Designing a minibinder against hemerythrin

A tryptophan sat near one end of the binding site on this hemerythrin from Pseudomonadota, with a tyrosine on one side and a pair of arginines on the other. From there the mostly helical site ran through a hydrophobic strip edged by acidic residues. The starting binder, 69 residues long, laid two helices along it.

Target sequence: MAGLEWSDALSVGVEEIDEDHKKLVGMLNELDVAVAAGHGTEVVGDILESLFSYTAWHFRHEERLMQTYGDPKFLDHKAEHEHLIASAEQFQQQYTDGSLDVAEDLLPFLKQWLTTHILGTDKTTGTFLVREME

Starting binder: SSREILIGIVLELIEINAQMVEEYEEEIEELEERGGEEDEEEIEEDEELREEMIKNIENLFKSLERLLN

Folding the sequences together gives this model.
Amino acid sequence: MAGLEWSDALSVGVEEIDEDHKKLVGMLNELDVAVAAGHGTEVVGDILESLFSYTAWHFRHEERLMQTYGDPKFLDHKAEHEHLIASAEQFQQQYTDGSLDVAEDLLPFLKQWLTTHILGTDKTTGTFLVREME
Amino acid sequence: SSREILIGIVLELIEINAQMVEEYEEEIEELEERGGEEDEEEIEEDEELREEMIKNIENLFKSLERLLN
């Protein structure tokens, strides 16, 4: 999962959601570049905390759209969001404890985590929302 | 350079978190106006997330200061 860059293959069909995803993907890529160059250790923790806060907001943004349009998979999708947040918190704790390497462990995990969610569950939700928003 | 990239990320995150604070405030006001019992738990969750983003902004400014120094 080396290079995560935005492409139309990641689009879920809903502009509001796609814009959130573009910001997350872009910042993860920029962070990966900066960390690979060997520095930034003193600020990476603050950046990650803020990225996770933004991710939580983004997940609630998706959930609100699903509730507004009556997506029957809302509870399953919300449960996946809760599981992803819990996984990210565990990885962040291991990073804070010094048990994880940012470049070799944490960033690859975050990229795969985001990509899998977007291409799986978010695509399904996007297909539903596009039809309902017409 | 790495430093310049990190400064850019920190500035973008400050802007994003500040925007999200405003959006949570608007959501909380909307939920309070509706007054449903189910909304109380959502309001509490929103308040916690809003406070977290405010703390993020404070820490990001400290990080920015370190990067500029």

All structures were computer models, and every effect on binding was predicted from them rather than measured. Each design mutated the best binder so far, called the baseline, and mutations were carried forward only when the design beat it.

The first design, N56S/S63I, was predicted to weaken binding. Both positions lay on the binder's second helix. Ser56 traded asparagine's hydrogen bond to target Ser53 for one to Ser50, while Ile63 touched target Asp46 and Ile47 but lost serine's hydrogen bond to the aspartate. The original polar pairings may have suited this edge better.

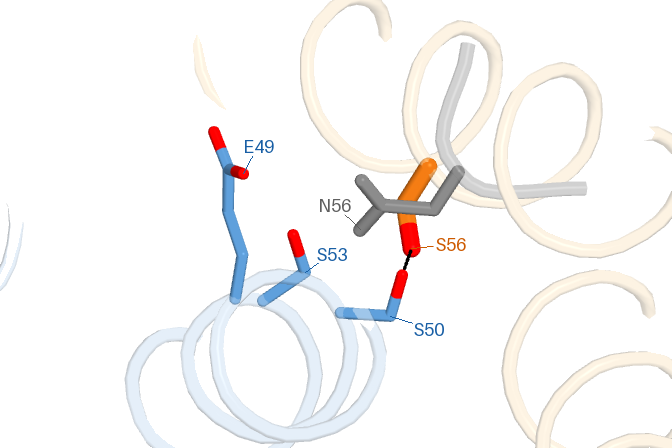
N56S beside target Glu49, Ser50 and Ser53, with the old side chain gray, the new one orange and target residues blue. Only one of the repeated predictions is pictured each time, with dashes for its possible hydrogen bonds; the text counts only contacts that most of the models share.

For L49E/L67P, the computed verdict was far worse binding. Binder Leu49 had rested against target Arg60, and binder Leu67 against target Val43. The variant could not be placed reliably, so its contacts were unknown. Proline lacks the backbone hydrogen that a helix needs and may have frayed the binder's end.

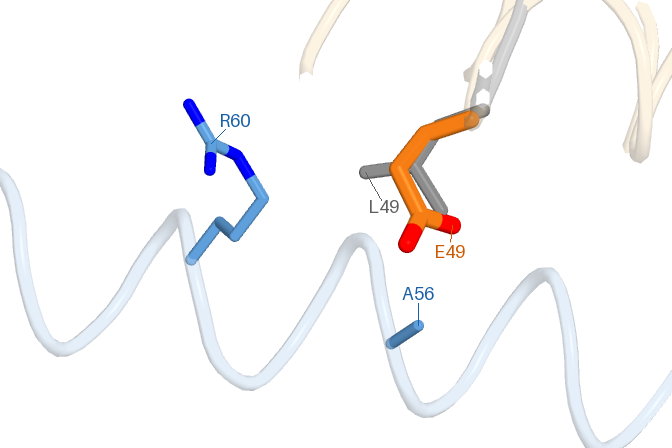
L49E, laid onto the earlier design's pose, near target Ala56 and Arg60.

Between the baseline and I9L/E52K, the variant was the better predicted binder, and it became the baseline. On the first helix, Leu9 kept isoleucine's contacts with target Leu31 and Ile47 and met Met27 in place of Glu30. On the second, Glu52 had sat near the like charge of target Glu49, whereas Lys52 formed a salt bridge with it. Either a better hydrophobic fit or the change in charge could have helped.

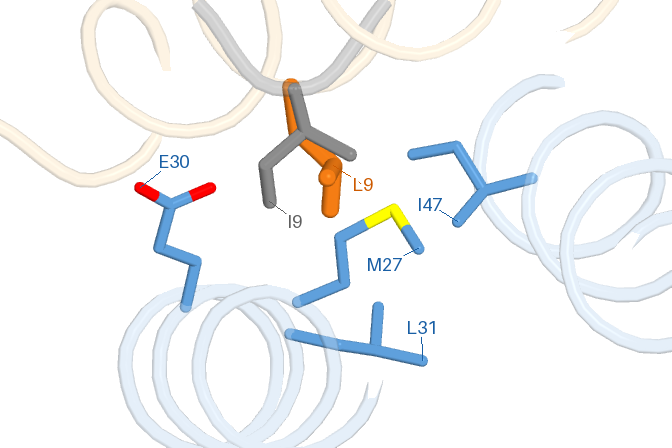
I9L among target Met27, Glu30, Leu31 and Ile47.

The takeaway for M20L/E23F was that predicted binding held steady. Leu20 lay against target Tyr54 and Trp57 as methionine had. Phe23 kept glutamate's contact with target Trp57 and also reached Arg64, but the added ring brought no evident benefit in this pairing.

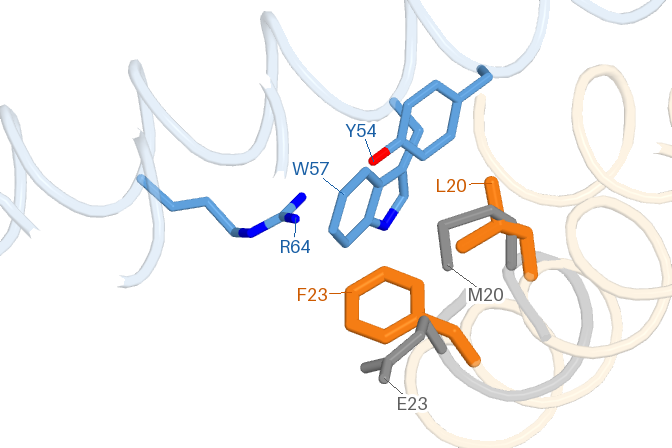
M20L/E23F beside target Tyr54, Trp57 and Arg64.

The verdict on I16Y/D46K was little change in modelled binding. Tyr16 retained the contacts with target Met27 and Tyr54 and added Lys23. Binder Lys46 replaced a salt bridge to target Arg60 with a like-charge encounter. Either that bridge mattered little or the tyrosine offset its loss.

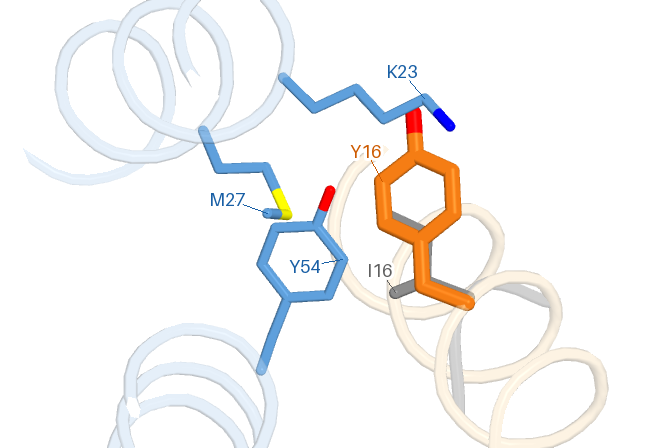
I16Y with target Lys23, Met27 and Tyr54.

Set against E27R/L60F, the baseline was by far the better predicted binder. Binder Glu27 had formed salt bridges with target Arg60 and Arg64, and its replacement put positive charge beside Arg64, a plausible cause. Phe60 spread from leucine's contact with target Asp46 onto Ile47 and Ser50, so its bulk could also have contributed.

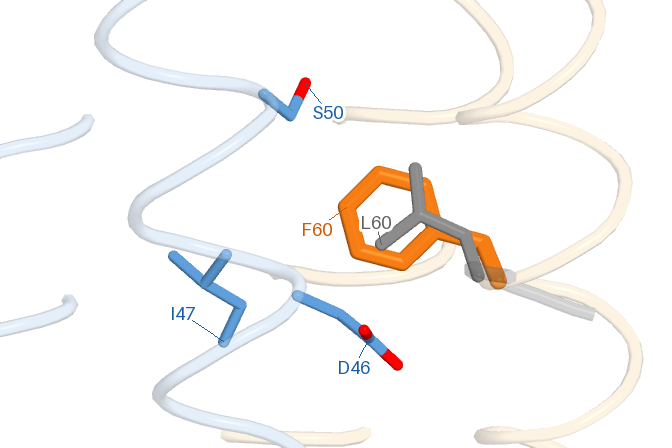
L60F beside target Asp46, Ile47 and Ser50.

With L13Q/N56E, predicted binding deteriorated. Binder Leu13 had nestled among target Met27, Ile47 and Ser50, but the polar glutamine touched only the serine. Glu56 preserved the hydrogen bond to target Ser53 while bringing negative charge close to Glu49. Both changes looked chemically unfavorable.

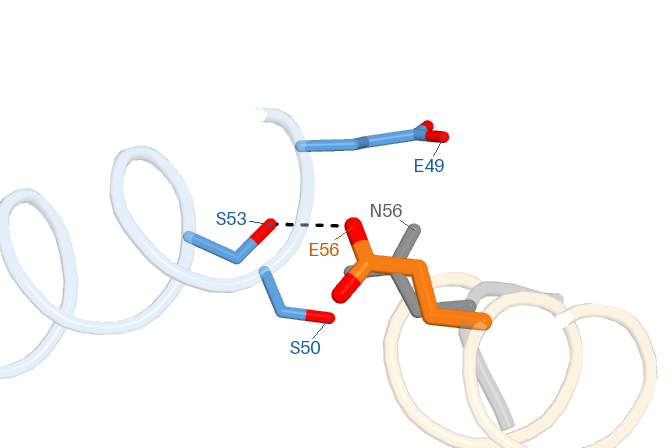
N56E near target Glu49, Ser50 and Ser53.

For E12G/E42D, the computed verdict was weaker binding. Gly12 removed an acid near target Glu30 but also gave up the contact with target Met27, and glycine tends to loosen helices. Binder position 42 only grazed target Arg60 before and after, making the glycine the likelier cause.

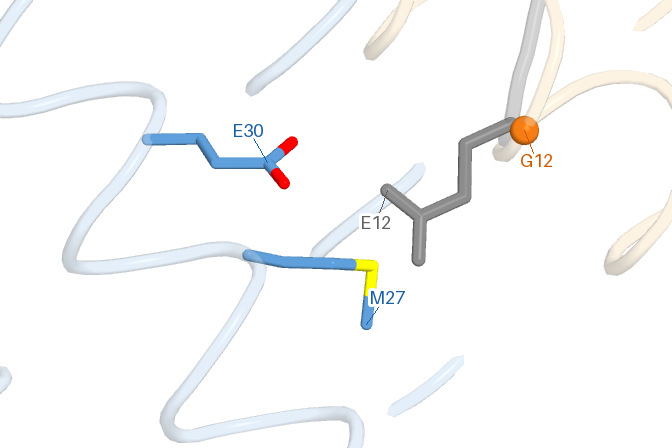
E12G beside target Met27 and Glu30.

Of the baseline and L60P/L67F, the baseline was expected to bind far better. The two leucines had covered target Asp46 and Val43 respectively, and no dependable arrangement emerged for the variant. A proline within the second helix may have distorted it, although the phenylalanine was not tested alone.

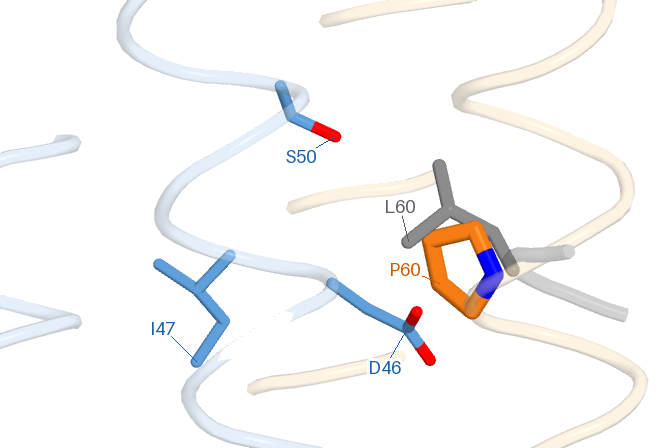
L60P with target Asp46, Ile47 and Ser50.

M20V/K52Q left predicted binding about where it was. Val20 still reached target Tyr54 and Trp57, while Gln52 lost the salt bridge and merely brushed target Glu49 and Ser53. This suggested that avoiding an acid at binder position 52 might matter more than forming the bridge.

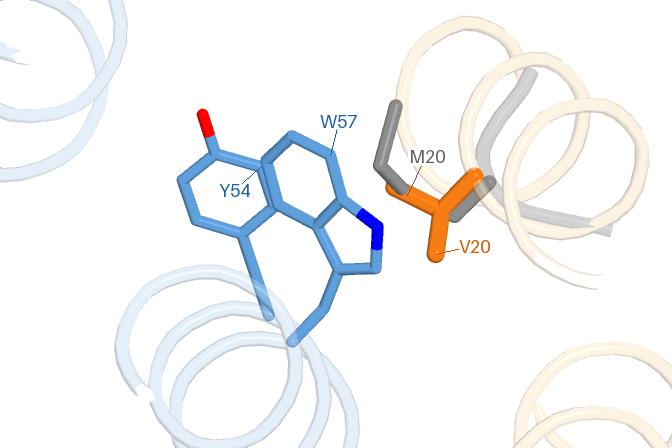
M20V against target Tyr54 and Trp57.

The verdict on I5N/L60Q was poorer modelled binding. Binder Ile5 had leaned on target Glu30 and Val33, whereas asparagine found no lasting partner, and nearby binder Leu6 and Leu9 lost contacts too. Gln60 stayed on target Asp46 and added a hydrogen bond to Ser50, apparently too little to compensate for a loosened first helix.

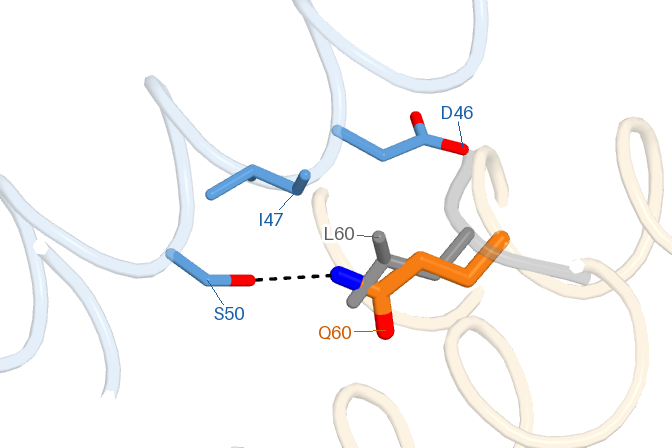
L60Q near target Asp46, Ile47 and Ser50.

Compared with M20F/L67P, the baseline was much the better predicted binder. Phe20 kept methionine's contacts with target Tyr54 and Trp57. Pro67 let go of target Val43, which binder Leu68 picked up, and binder Glu27 lost its bridge to target Arg60. L67P had now appeared in two large setbacks, casting suspicion on the proline without isolating it.

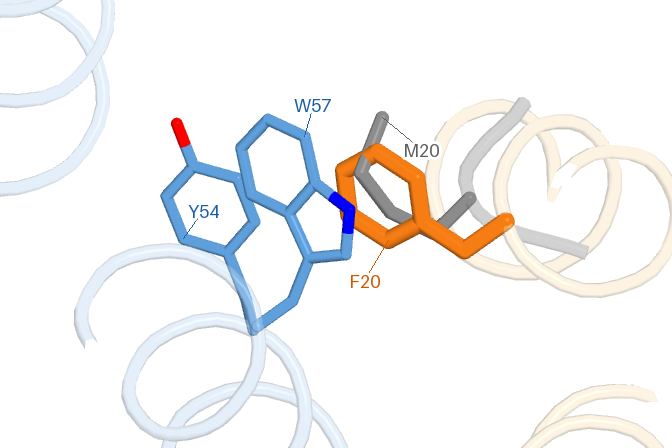
M20F beside target Tyr54 and Trp57.

With E12Q/E23D, predicted binding improved, and both mutations joined the baseline. Gln12 removed the negative charge near target Glu30 and, unlike glycine, stayed against Met27. Asp23 made a hydrogen bond to target Trp57, which glutamate had simply touched. A tryptophan's ring NH is a natural donor for a carboxylate, so either mutation could have helped.

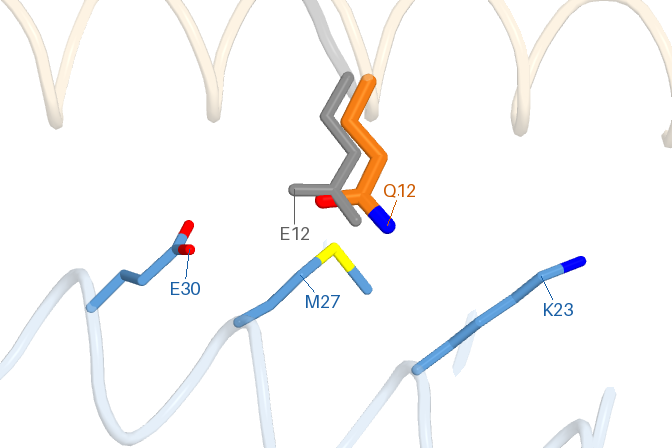
E12Q among target Lys23, Met27 and Glu30.

For L13F/Y24F, the computed verdict was worse binding. Phe13 kept leucine's partners and added target Glu30, while Phe24 remained on target Trp57. Elsewhere, binder Ile5 lost target Glu30 and binder Leu9 lost target Met27. The larger side chain at 13 may have displaced the helix, though the contacts left the missing tyrosine hydroxyl's role unexplained.

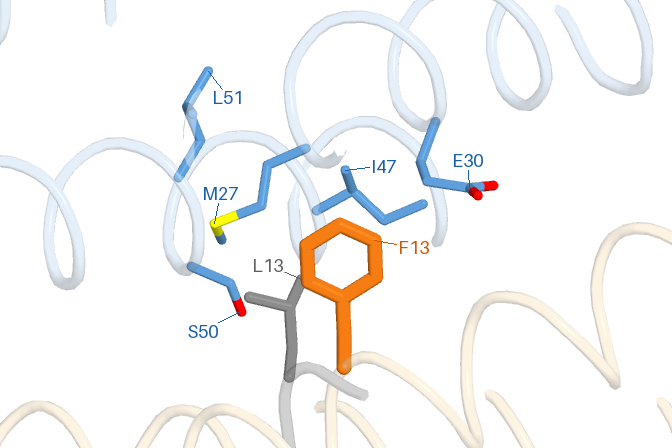
L13F among target Met27, Glu30, Ile47, Ser50 and Leu51.

Between Q19W/S63W and the baseline, the binding prediction favored the baseline. Trp19 reached target Trp57, where glutamine had made no stable contact. Trp63 kept serine's interactions with target Val43 and Asp46 and added Glu42, but binder Leu60 and Leu67 lost their contacts. The large ring may have crowded these neighbors off the target.

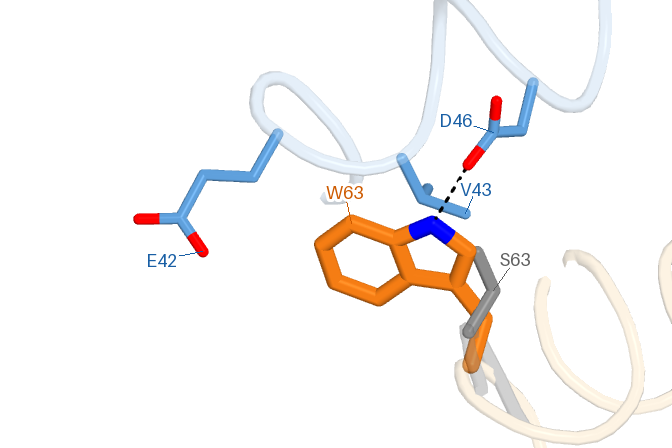
S63W beside target Glu42, Val43 and Asp46.

The takeaway for Q19F/D46L was stronger predicted binding, making it the new baseline. Phe19 brought a previously idle position against target Trp57. Leu46 gave up aspartate's salt bridge and only skimmed target Arg60, while binder Glu30 gained a bridge to target Arg64. Aromatic contact offered a plausible explanation, but neither mutation was tested alone.

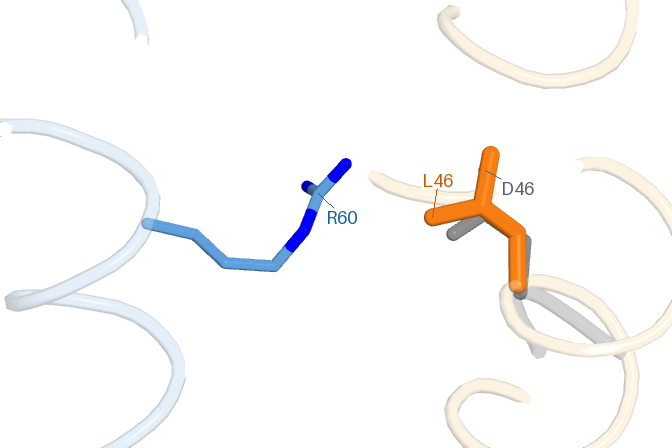
D46L near target Arg60.

The verdict on Y24A/L46G was weaker predicted binding. Ala24 no longer reached target Trp57 as tyrosine had, and Gly46, like leucine, scarcely met target Arg60. Uncovering the tryptophan, loosening the second helix with glycine, or both could have been responsible.

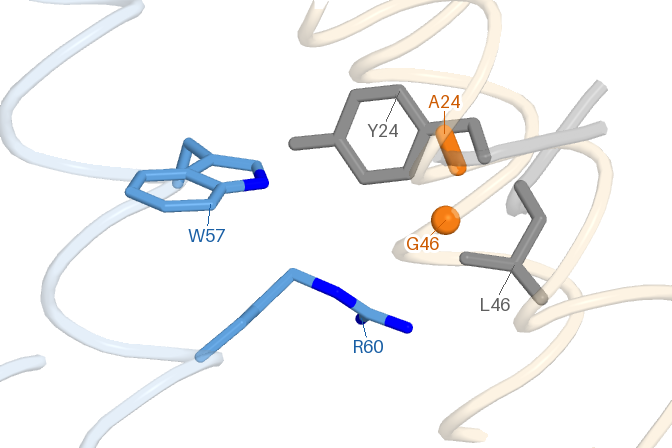
Y24A/L46G with target Trp57 and Arg60.

The best design overall therefore carried I9L/E12Q/Q19F/E23D/D46L/E52K. It was predicted to bind far better than the starting binder, and its interface was modelled with confidence.

Final binder: SSREILIGLVLQLIEINAFMVEDYEEEIEELEERGGEEDEEEIEELEELREKMIKNIENLFKSLERLLN

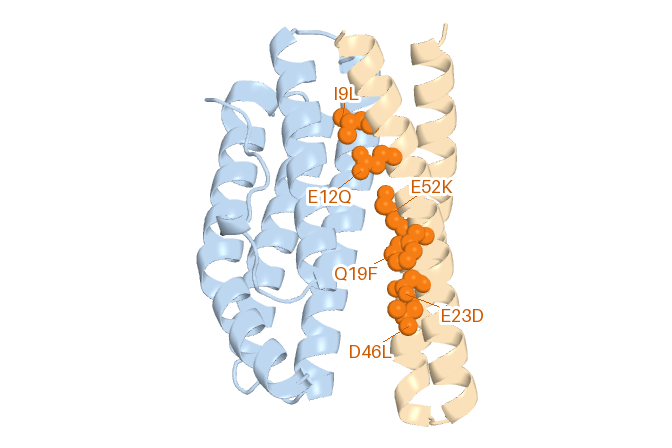
The final complex, with the target pale blue, the binder pale orange and side chains that differ from the start as orange spheres.

The predictions favored a binder whose first helix covered the target's hydrophobic strip with aliphatic side chains at positions 5, 6, 9, 10, 13 and 16. Around target Trp57, they favored aromatic rings at binder positions 19 and 24, a medium-sized hydrophobic residue at 20 and a hydrogen-bond acceptor at 23. The preferred charges were acids at binder positions 27 and 30, facing the target's arginines, with a neutral side chain long enough to reach target Met27 at 12 and no acid at 52. The second helix fared best with small polar residues at 56 and 63 and leucines at 60 and 67.

Since mutations always came in pairs, the features to avoid remained inferences. The predictions disfavored designs with proline or glycine in the binder's helices, positive charge at 27, polar replacements at 5 or 13, a truncated side chain at 24, or extra bulk at 13, 60 or 63.